The target was a DUF4440 domain-containing protein.

Target sequence: MIRGEVWKTVRGINRHWAVTEDMDSLALLLHPDMVMVSPDSKEPIRGRKQIVESYRGYARYAQTVSLVEREPSVQLYHNNKTAVVTYLYDLVIKVPSGETQQYSGRDMYTLIFEGGRWVAVAQHYSSLP

Starting minibinder sequence: RELTDEEKLVAAAVPAAITGNYSVLSDEFKKQGMSPEEQVEFLRKNFGDEMFFKGLIKAFEEQ

Folding the sequences together gives this model.
């Protein structure tokens, strides 16, 4: 039940940026002070606003053809108020040239239960070699 | 249809921003004979307002 709700929240985040490109709905699942660590930057992106703008930029320059999450794991801590979620992903995109490209990677989210719902407070993703 | 030189660079920049692997983009800059300064100018001109490319731009500024 609780693990299922956490996983549903993470899948919702992914659906919003990758499938529907609904940045307003995405923002509702992110904590205002969220931090994202991405493989292309030495410095984390800090704050919900900046993270949403990064996803908005992605959506301008790439069309997600498919995003498949594999081997999800949900760990609960702090009386079921903190969750750590990990999974492997396969991402297929179309770039502006029309070319299709495929990437595999791994993703980690940290979420808290706050105000009657789960919100993401941190994310780290990286490409598999 | 043949991609323009600029379109080739844009197509290489998107995967670089996603993965952090710059090799394809760096190779394309070299093929086009672009100096480090010209590379940064291209990225700033095309992507300077985009949060998605901020890490990529900074990496090339620091090369």
């Amino acid at each position: 039940m609780i693990r299922g709700e956490v996983w549903k929240t993470v899948r919702g985040i992914n659906r919003h940026w990758a499938v529907t490109e609904d940045m307003d709905s995405l923002a509702l699942l992110l904590h205002p002070d969220m931090v994202m660590v991405s493989p292309d930057s030495k410095e984390p992106i800090r704050g919900r606003k900046q993270i949403v703008e990064s996803y908005r930029g992605y959506a301008r320059y790439a069309q997600t053809v498919s995003l498949v999450e594999r081997e999800p794991s949900v760990q609960l801590y702090h009386n079921n108020k903190t969750a750590v979620v990990t999974y492997l992903y396969d991402l297929v995109i179309k770039v502006p040239s029309g070319e299709t490209q495929q990437y595999s990677g791994r993703d980690m989210y940290t979420l808290i239960f706050e105000g009657g719902r789960w919100v993401a407070v941190a994310q780290h993703y990286s490409s598999l070699p | 249809r043949e991609l323009t030189d600029e379109e080739k660079l844009v197509a290489a920049a998107v995967p670089a921003a996603i993965t952090g692997n710059y090799s394809v983009l760096s190779d394309e800059f070299k093929k086009q004979g672009m100096s480090p300064e010209e590379q940064v100018e291209f990225l700033r001109k095309n992507f300077g307002d985009e949060m998605f490319f901020k890490g990529l731009i900074k990496a090339f500024e620091e090369q």

All structures and changes in binding described here were computed, not measured.

Carrying M51E, the first design was predicted to bind about as well as the starting minibinder. Met51, in the binder's fourth helix, lay against Gln50, Glu53 and Ser54 of a target helix, and glutamate reached the same residues. A long polar side chain could apparently stand in for methionine here. The starting sequence remained the template, the best design so far and the one on which the next substitution was made.

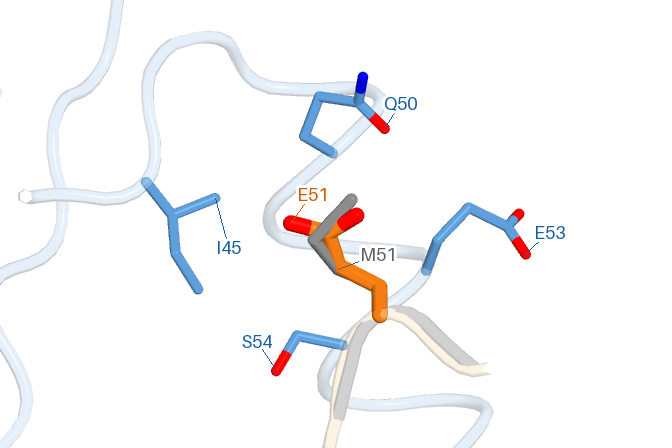
M51E, with the old side chain in gray, the new one in orange, and target residues Ile45, Gln50, Glu53 and Ser54 in blue. The close-ups each come from a single predicted structure, whose polar contacts are dashed; some don't hold up in repeat predictions, and the text doesn't count them.

For P15E, the predicted consequence was a large loss in complex formation. Pro15, in the binder's first helix, had rested on Gln101 and Tyr103 of a target strand, whereas the variant could not be placed reliably on the target. A negative charge may have been unwelcome beside the aromatic ring, although no dependable structure supported that inference. The template was unchanged.

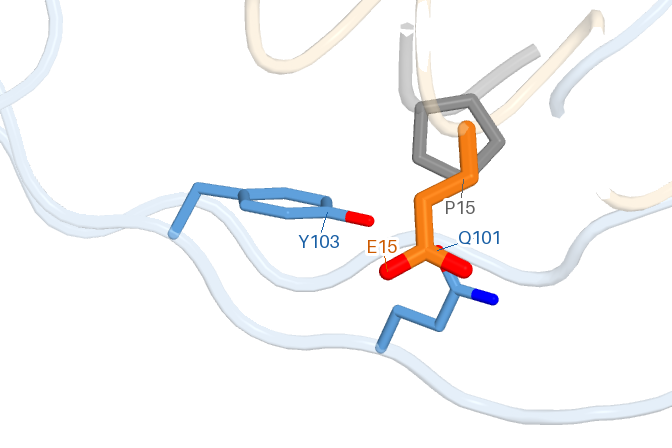
P15E beside target Gln101 and Tyr103, with the variant laid onto the template's pose.

Following M51S, the modelled complex was far less stable, and the substitution was discarded. Where methionine had met target Gln50, Glu53 and Ser54, serine gave no trustworthy binding arrangement. Since glutamate had been tolerated, the position seemed to need either a side chain long enough to reach the target or one that favored a helix more than serine does.

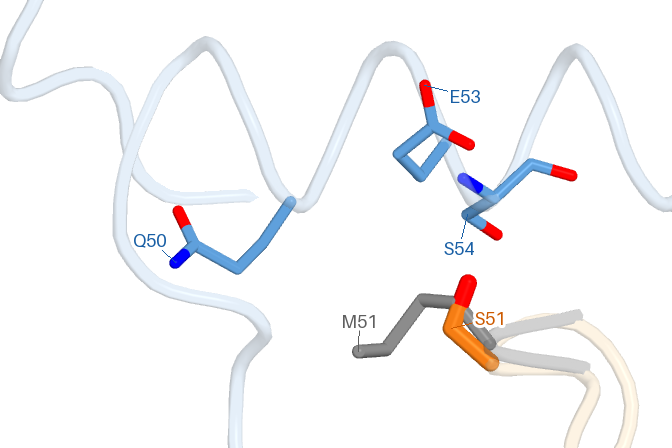
M51S with target residues Gln50, Glu53 and Ser54.

According to the model, F47L likely enhanced binding. Phe47, in the binder's third helix, had pressed against target Tyr61, and leucine kept that contact, so an aromatic ring was not required. The smaller hydrophobic side chain may have fitted more comfortably, but the contacts alone did not explain the gain. This design became the template.

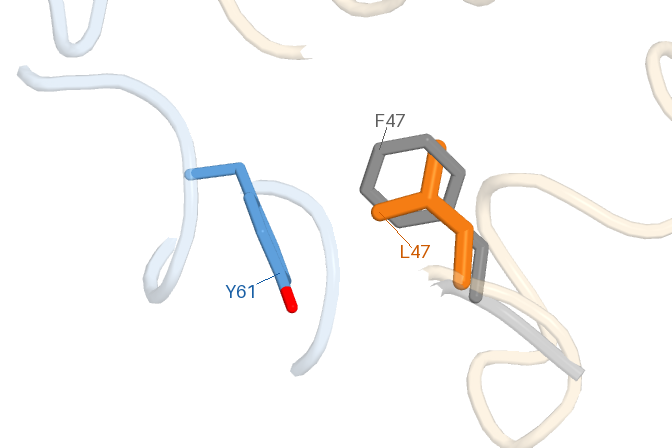
F47L next to Tyr61 of the target.

With E50N added, the binder was predicted to bind more strongly than the template. Glu50, in a binder loop, had formed a salt bridge with target Arg60 and leaned on Tyr61. Asparagine gave up the salt bridge, but hydrogen-bonded to the backbone of target Gly57 and lay against both Gly57 and Tyr61. Glycine leaves its backbone accessible, which plausibly suited a short amide. Elsewhere, binder Ile18 traded target Tyr58 for Tyr103, and binder Val14 lost touch with target Pro96. E50N joined F47L in the template.

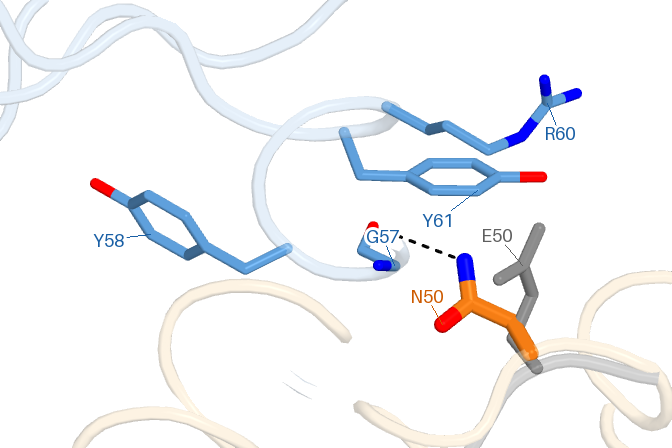
E50N among target residues Gly57, Tyr58, Arg60 and Tyr61.

The computed effect of F53N on complex formation was a severe loss. Phe53, in the binder's fourth helix, had been among the side chains gathered around target Tyr61, and with asparagine the binder's placement became uncertain. A small polar amide presumably could not replace the broad nonpolar surface that the ring had offered the tyrosine. The template kept Phe53.

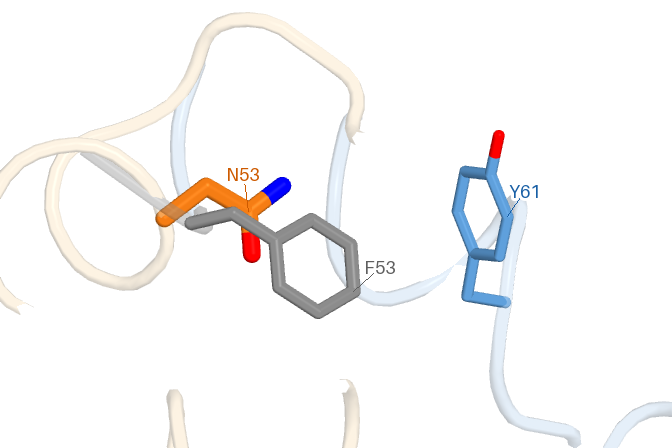
F53N near target Tyr61, with the variant superimposed on the template's pose.

After Y22W, the complex was predicted to be much less stable. Tyr22, in the binder's second helix, had hydrogen-bonded to the backbone of Asp40 in a target loop, while tryptophan made no consistent contact with the target. The bulkier indole lacks tyrosine's hydroxyl and probably could not reproduce the geometry of that bond. A new salt bridge between binder Glu62 and target Lys42 did not make up the difference, and the design was set aside.

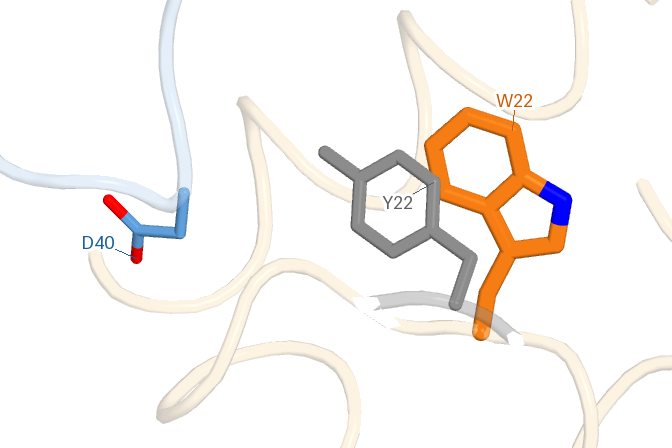
Y22W alongside Asp40 of the target.

The calculation indicated that A11I likely diminished binding sharply. Ala11, in the binder's first helix, had only grazed target Ser97 and Gln101, and no convincing complex emerged with isoleucine. Such light contact need not mean spare room: the branched side chain may have crowded the target and kept the helix from settling. Alanine was retained.

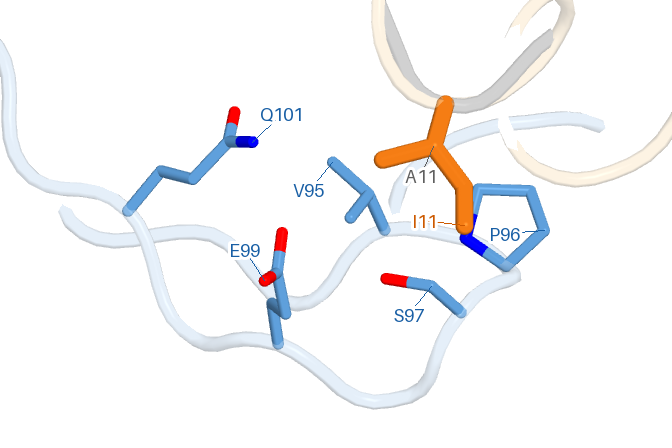
A11I, overlaid on the template's pose, with target Val95, Pro96, Ser97, Glu99 and Gln101.

Bearing N50Q, the design was expected to be a weaker binder than the template. Glutamine touched target Arg60 and Tyr61 but lost the hydrogen bond that binder Asn50 had made to the Gly57 backbone. Binder Ile18 returned from target Tyr103 to Tyr58, and binder Val14 regained target Pro96, much as when glutamate had occupied position 50. Because glutamine is also a neutral amide, the advantage of asparagine appeared to lie in its shorter reach rather than simply in the removal of charge. Asn50 stayed.

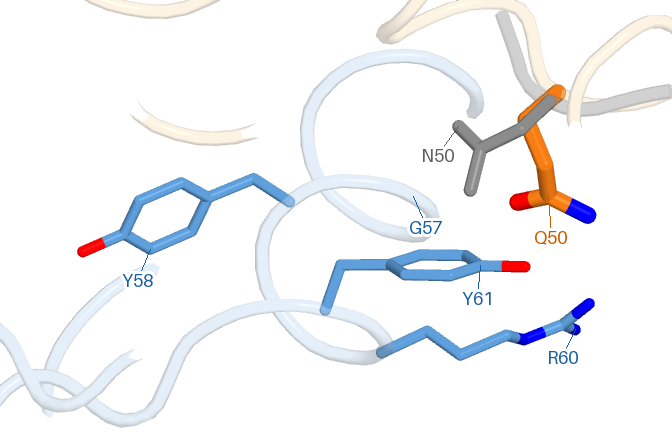
N50Q with Gly57, Tyr58, Arg60 and Tyr61 of the target.

F52L brought a large predicted loss in complex formation and was not carried forward. Phe52, in the binder's fourth helix, had lain over target Gly57 and Tyr58. Leucine touched the same residues, so the identity of the partners did not account for the result. A flat ring may have covered the shallow surface at the glycine more fully than a branched side chain could.

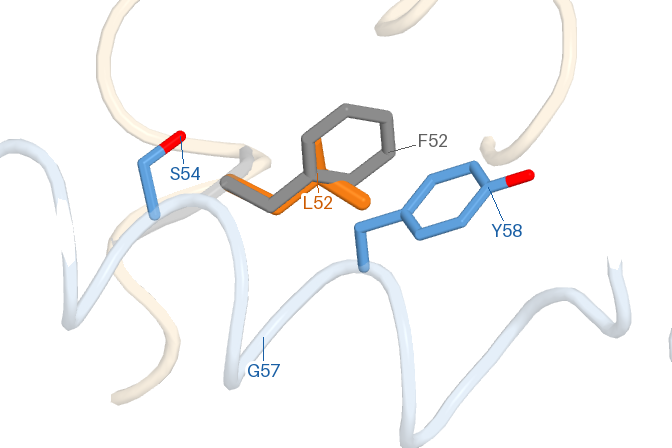
F52L facing target Ser54, Gly57 and Tyr58.

Following F53M, the computed stability of the complex fell steeply. Binder Phe53 had sat against target Tyr61, but the methionine variant had no well-defined position on the target. Taken with F53N, this suggested that hydrophobic character alone was insufficient, and that the size and rigidity of the ring mattered, whether for meeting the tyrosine or for supporting the binder's own fold. The template was left as it was.

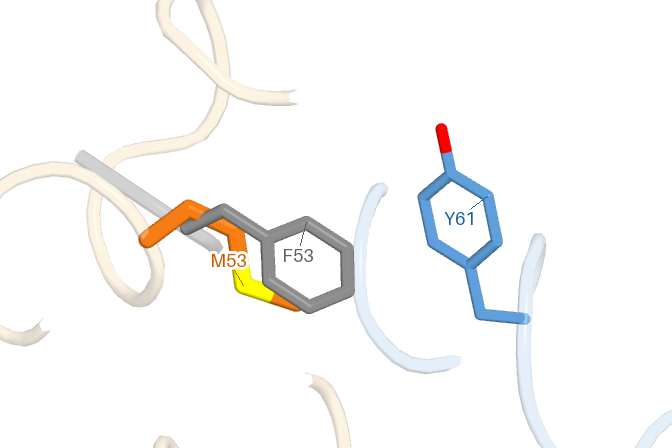
F53M beside target Tyr61.

Judging from the model, A17S likely had little effect on binding. Ala17, in the binder's first helix, merely brushed target Asp40, and serine did the same. The added hydroxyl appeared neither to find a useful partner nor to obstruct anything at this margin of the interface. The substitution was not adopted.

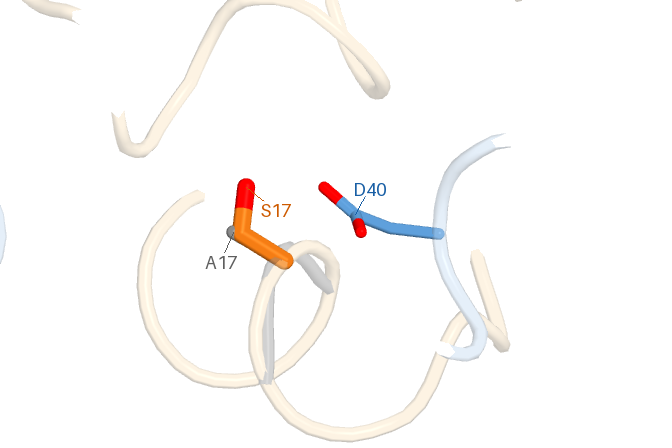
A17S near target Asp40.

Carrying P15R, the design was predicted to be a stronger binder than the template. Arginine lay against target Tyr103, as proline had, and new contacts appeared along the binder's first helix: Glu7 met target Ser97, Val10 met target Pro96, and the Ala11 backbone hydrogen-bonded to target Gln101. Replacing proline may have let the helix settle closer, but that could hardly be the whole explanation, since glutamate had fared so poorly on an earlier template. A long, positively charged side chain probably suited the tyrosine ring better. P15R entered the template alongside F47L and E50N.

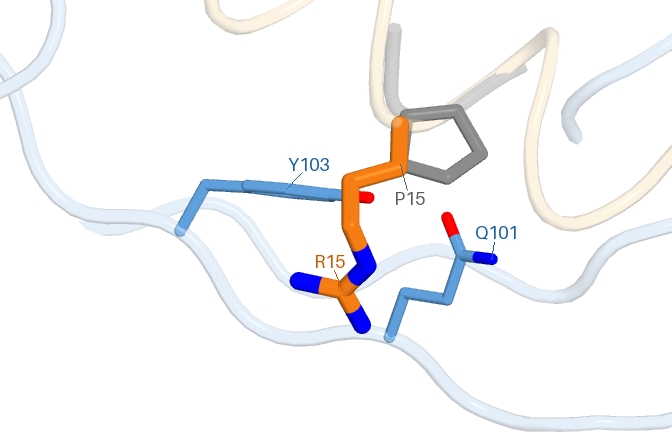
P15R with Gln101 and Tyr103 of the target.

The modelled consequence of F52Y was a major loss in complex formation. Binder Phe52 had covered target Gly57 and Tyr58, yet adding only a hydroxyl left the binding arrangement unresolved. The tip of the ring may have occupied a space too tight or too nonpolar for that group. Phenylalanine was kept.

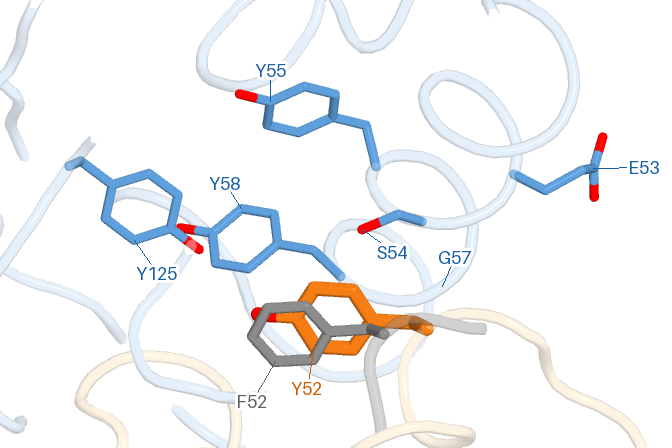
F52Y amid target Glu53, Ser54, Tyr55, Gly57, Tyr58 and Tyr125.

When F52L was made on the template that now contained Arg15, the predicted complex was less stable. Leucine again preserved the contacts with target Gly57 and Tyr58. The penalty was milder than before, for reasons the contacts did not reveal, but its appearance in both backgrounds supported a preference for the shape of phenylalanine. The template did not change.

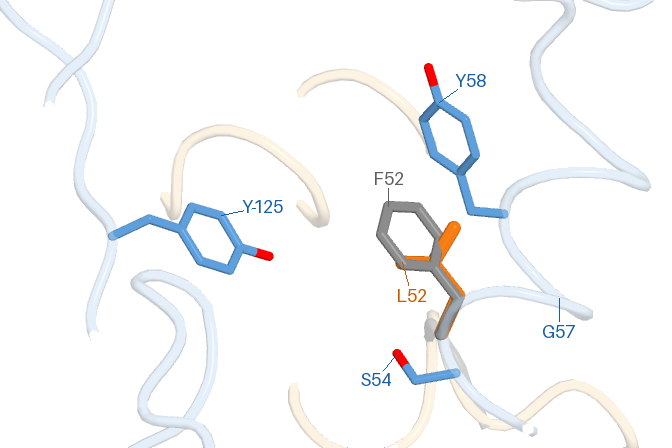
F52L with target residues Ser54, Gly57, Tyr58 and Tyr125.

With N46I, the model pointed to greatly diminished binding, and the substitution was dropped. Asn46, in the binder's third helix, had hydrogen-bonded through its own backbone to target Tyr61, and the variant could not be positioned with any certainty. Isoleucine has the same backbone atoms, so the effect was presumably indirect. Branching close to the main chain may have disturbed the local conformation that presented the bond.

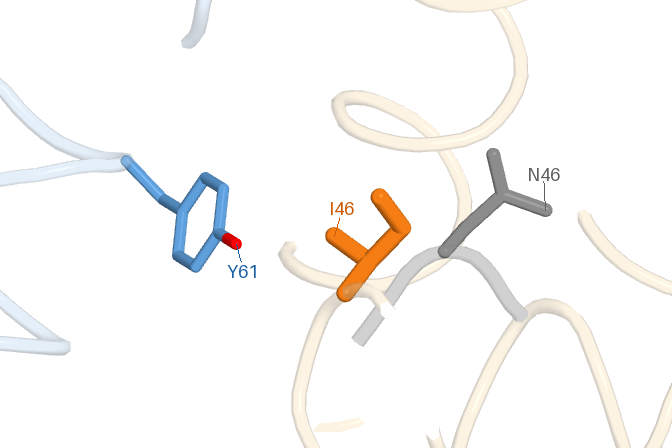
N46I next to target Tyr61.

The best design overall was therefore P15R+F47L+E50N. It was predicted to bind far better than the starting minibinder, and its interface was modelled with confidence.

Final sequence: RELTDEEKLVAAAVRAAITGNYSVLSDEFKKQGMSPEEQVEFLRKNLGDNMFFKGLIKAFEEQ

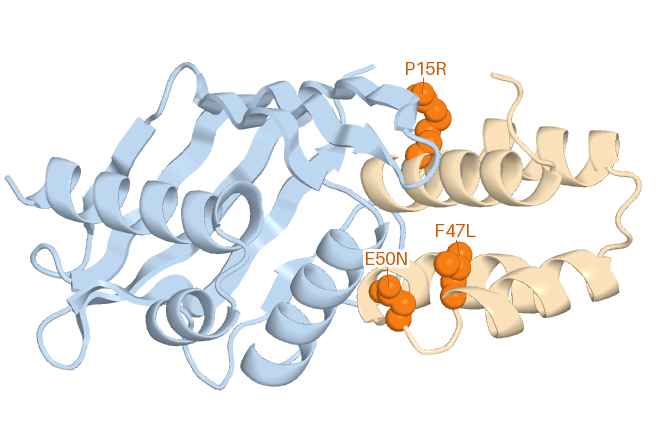
The whole final complex, with the target in pale blue, the binder in pale orange, and the side chains of P15R+F47L+E50N as orange spheres.

Against this target, the predictions favored a binder that closely covered the helix bearing Gly57, Tyr58 and Tyr61. Phenylalanine was preferred at binder position 52, over the glycine and Tyr58, and at position 53, against Tyr61, while leucine served better than phenylalanine at position 47. Binder position 50 did best with the short amide of asparagine, which bonded to the target backbone, even at the cost of a salt bridge. Position 51 accepted a long side chain, either methionine or glutamate, and position 46 favored asparagine over isoleucine.

Along the target's surface from Val95 to Tyr103, the predictions favored arginine at binder position 15 and a small alanine at position 11. Binder Val10, Val14, Ile18 and Thr19 also lay against this surface, although no alternatives were tried there. At target Asp40, binder Tyr22 supplied a hydrogen bond to the backbone, while binder position 17 tolerated alanine or serine.

The changes to avoid in the binder, by these predictions, were glutamate at position 15, bulkier or branched replacements at positions 11, 22 and 46, a longer side chain at position 50, a short polar one at position 51, and the replacement of Phe52 or Phe53, even by residues usually considered conservative.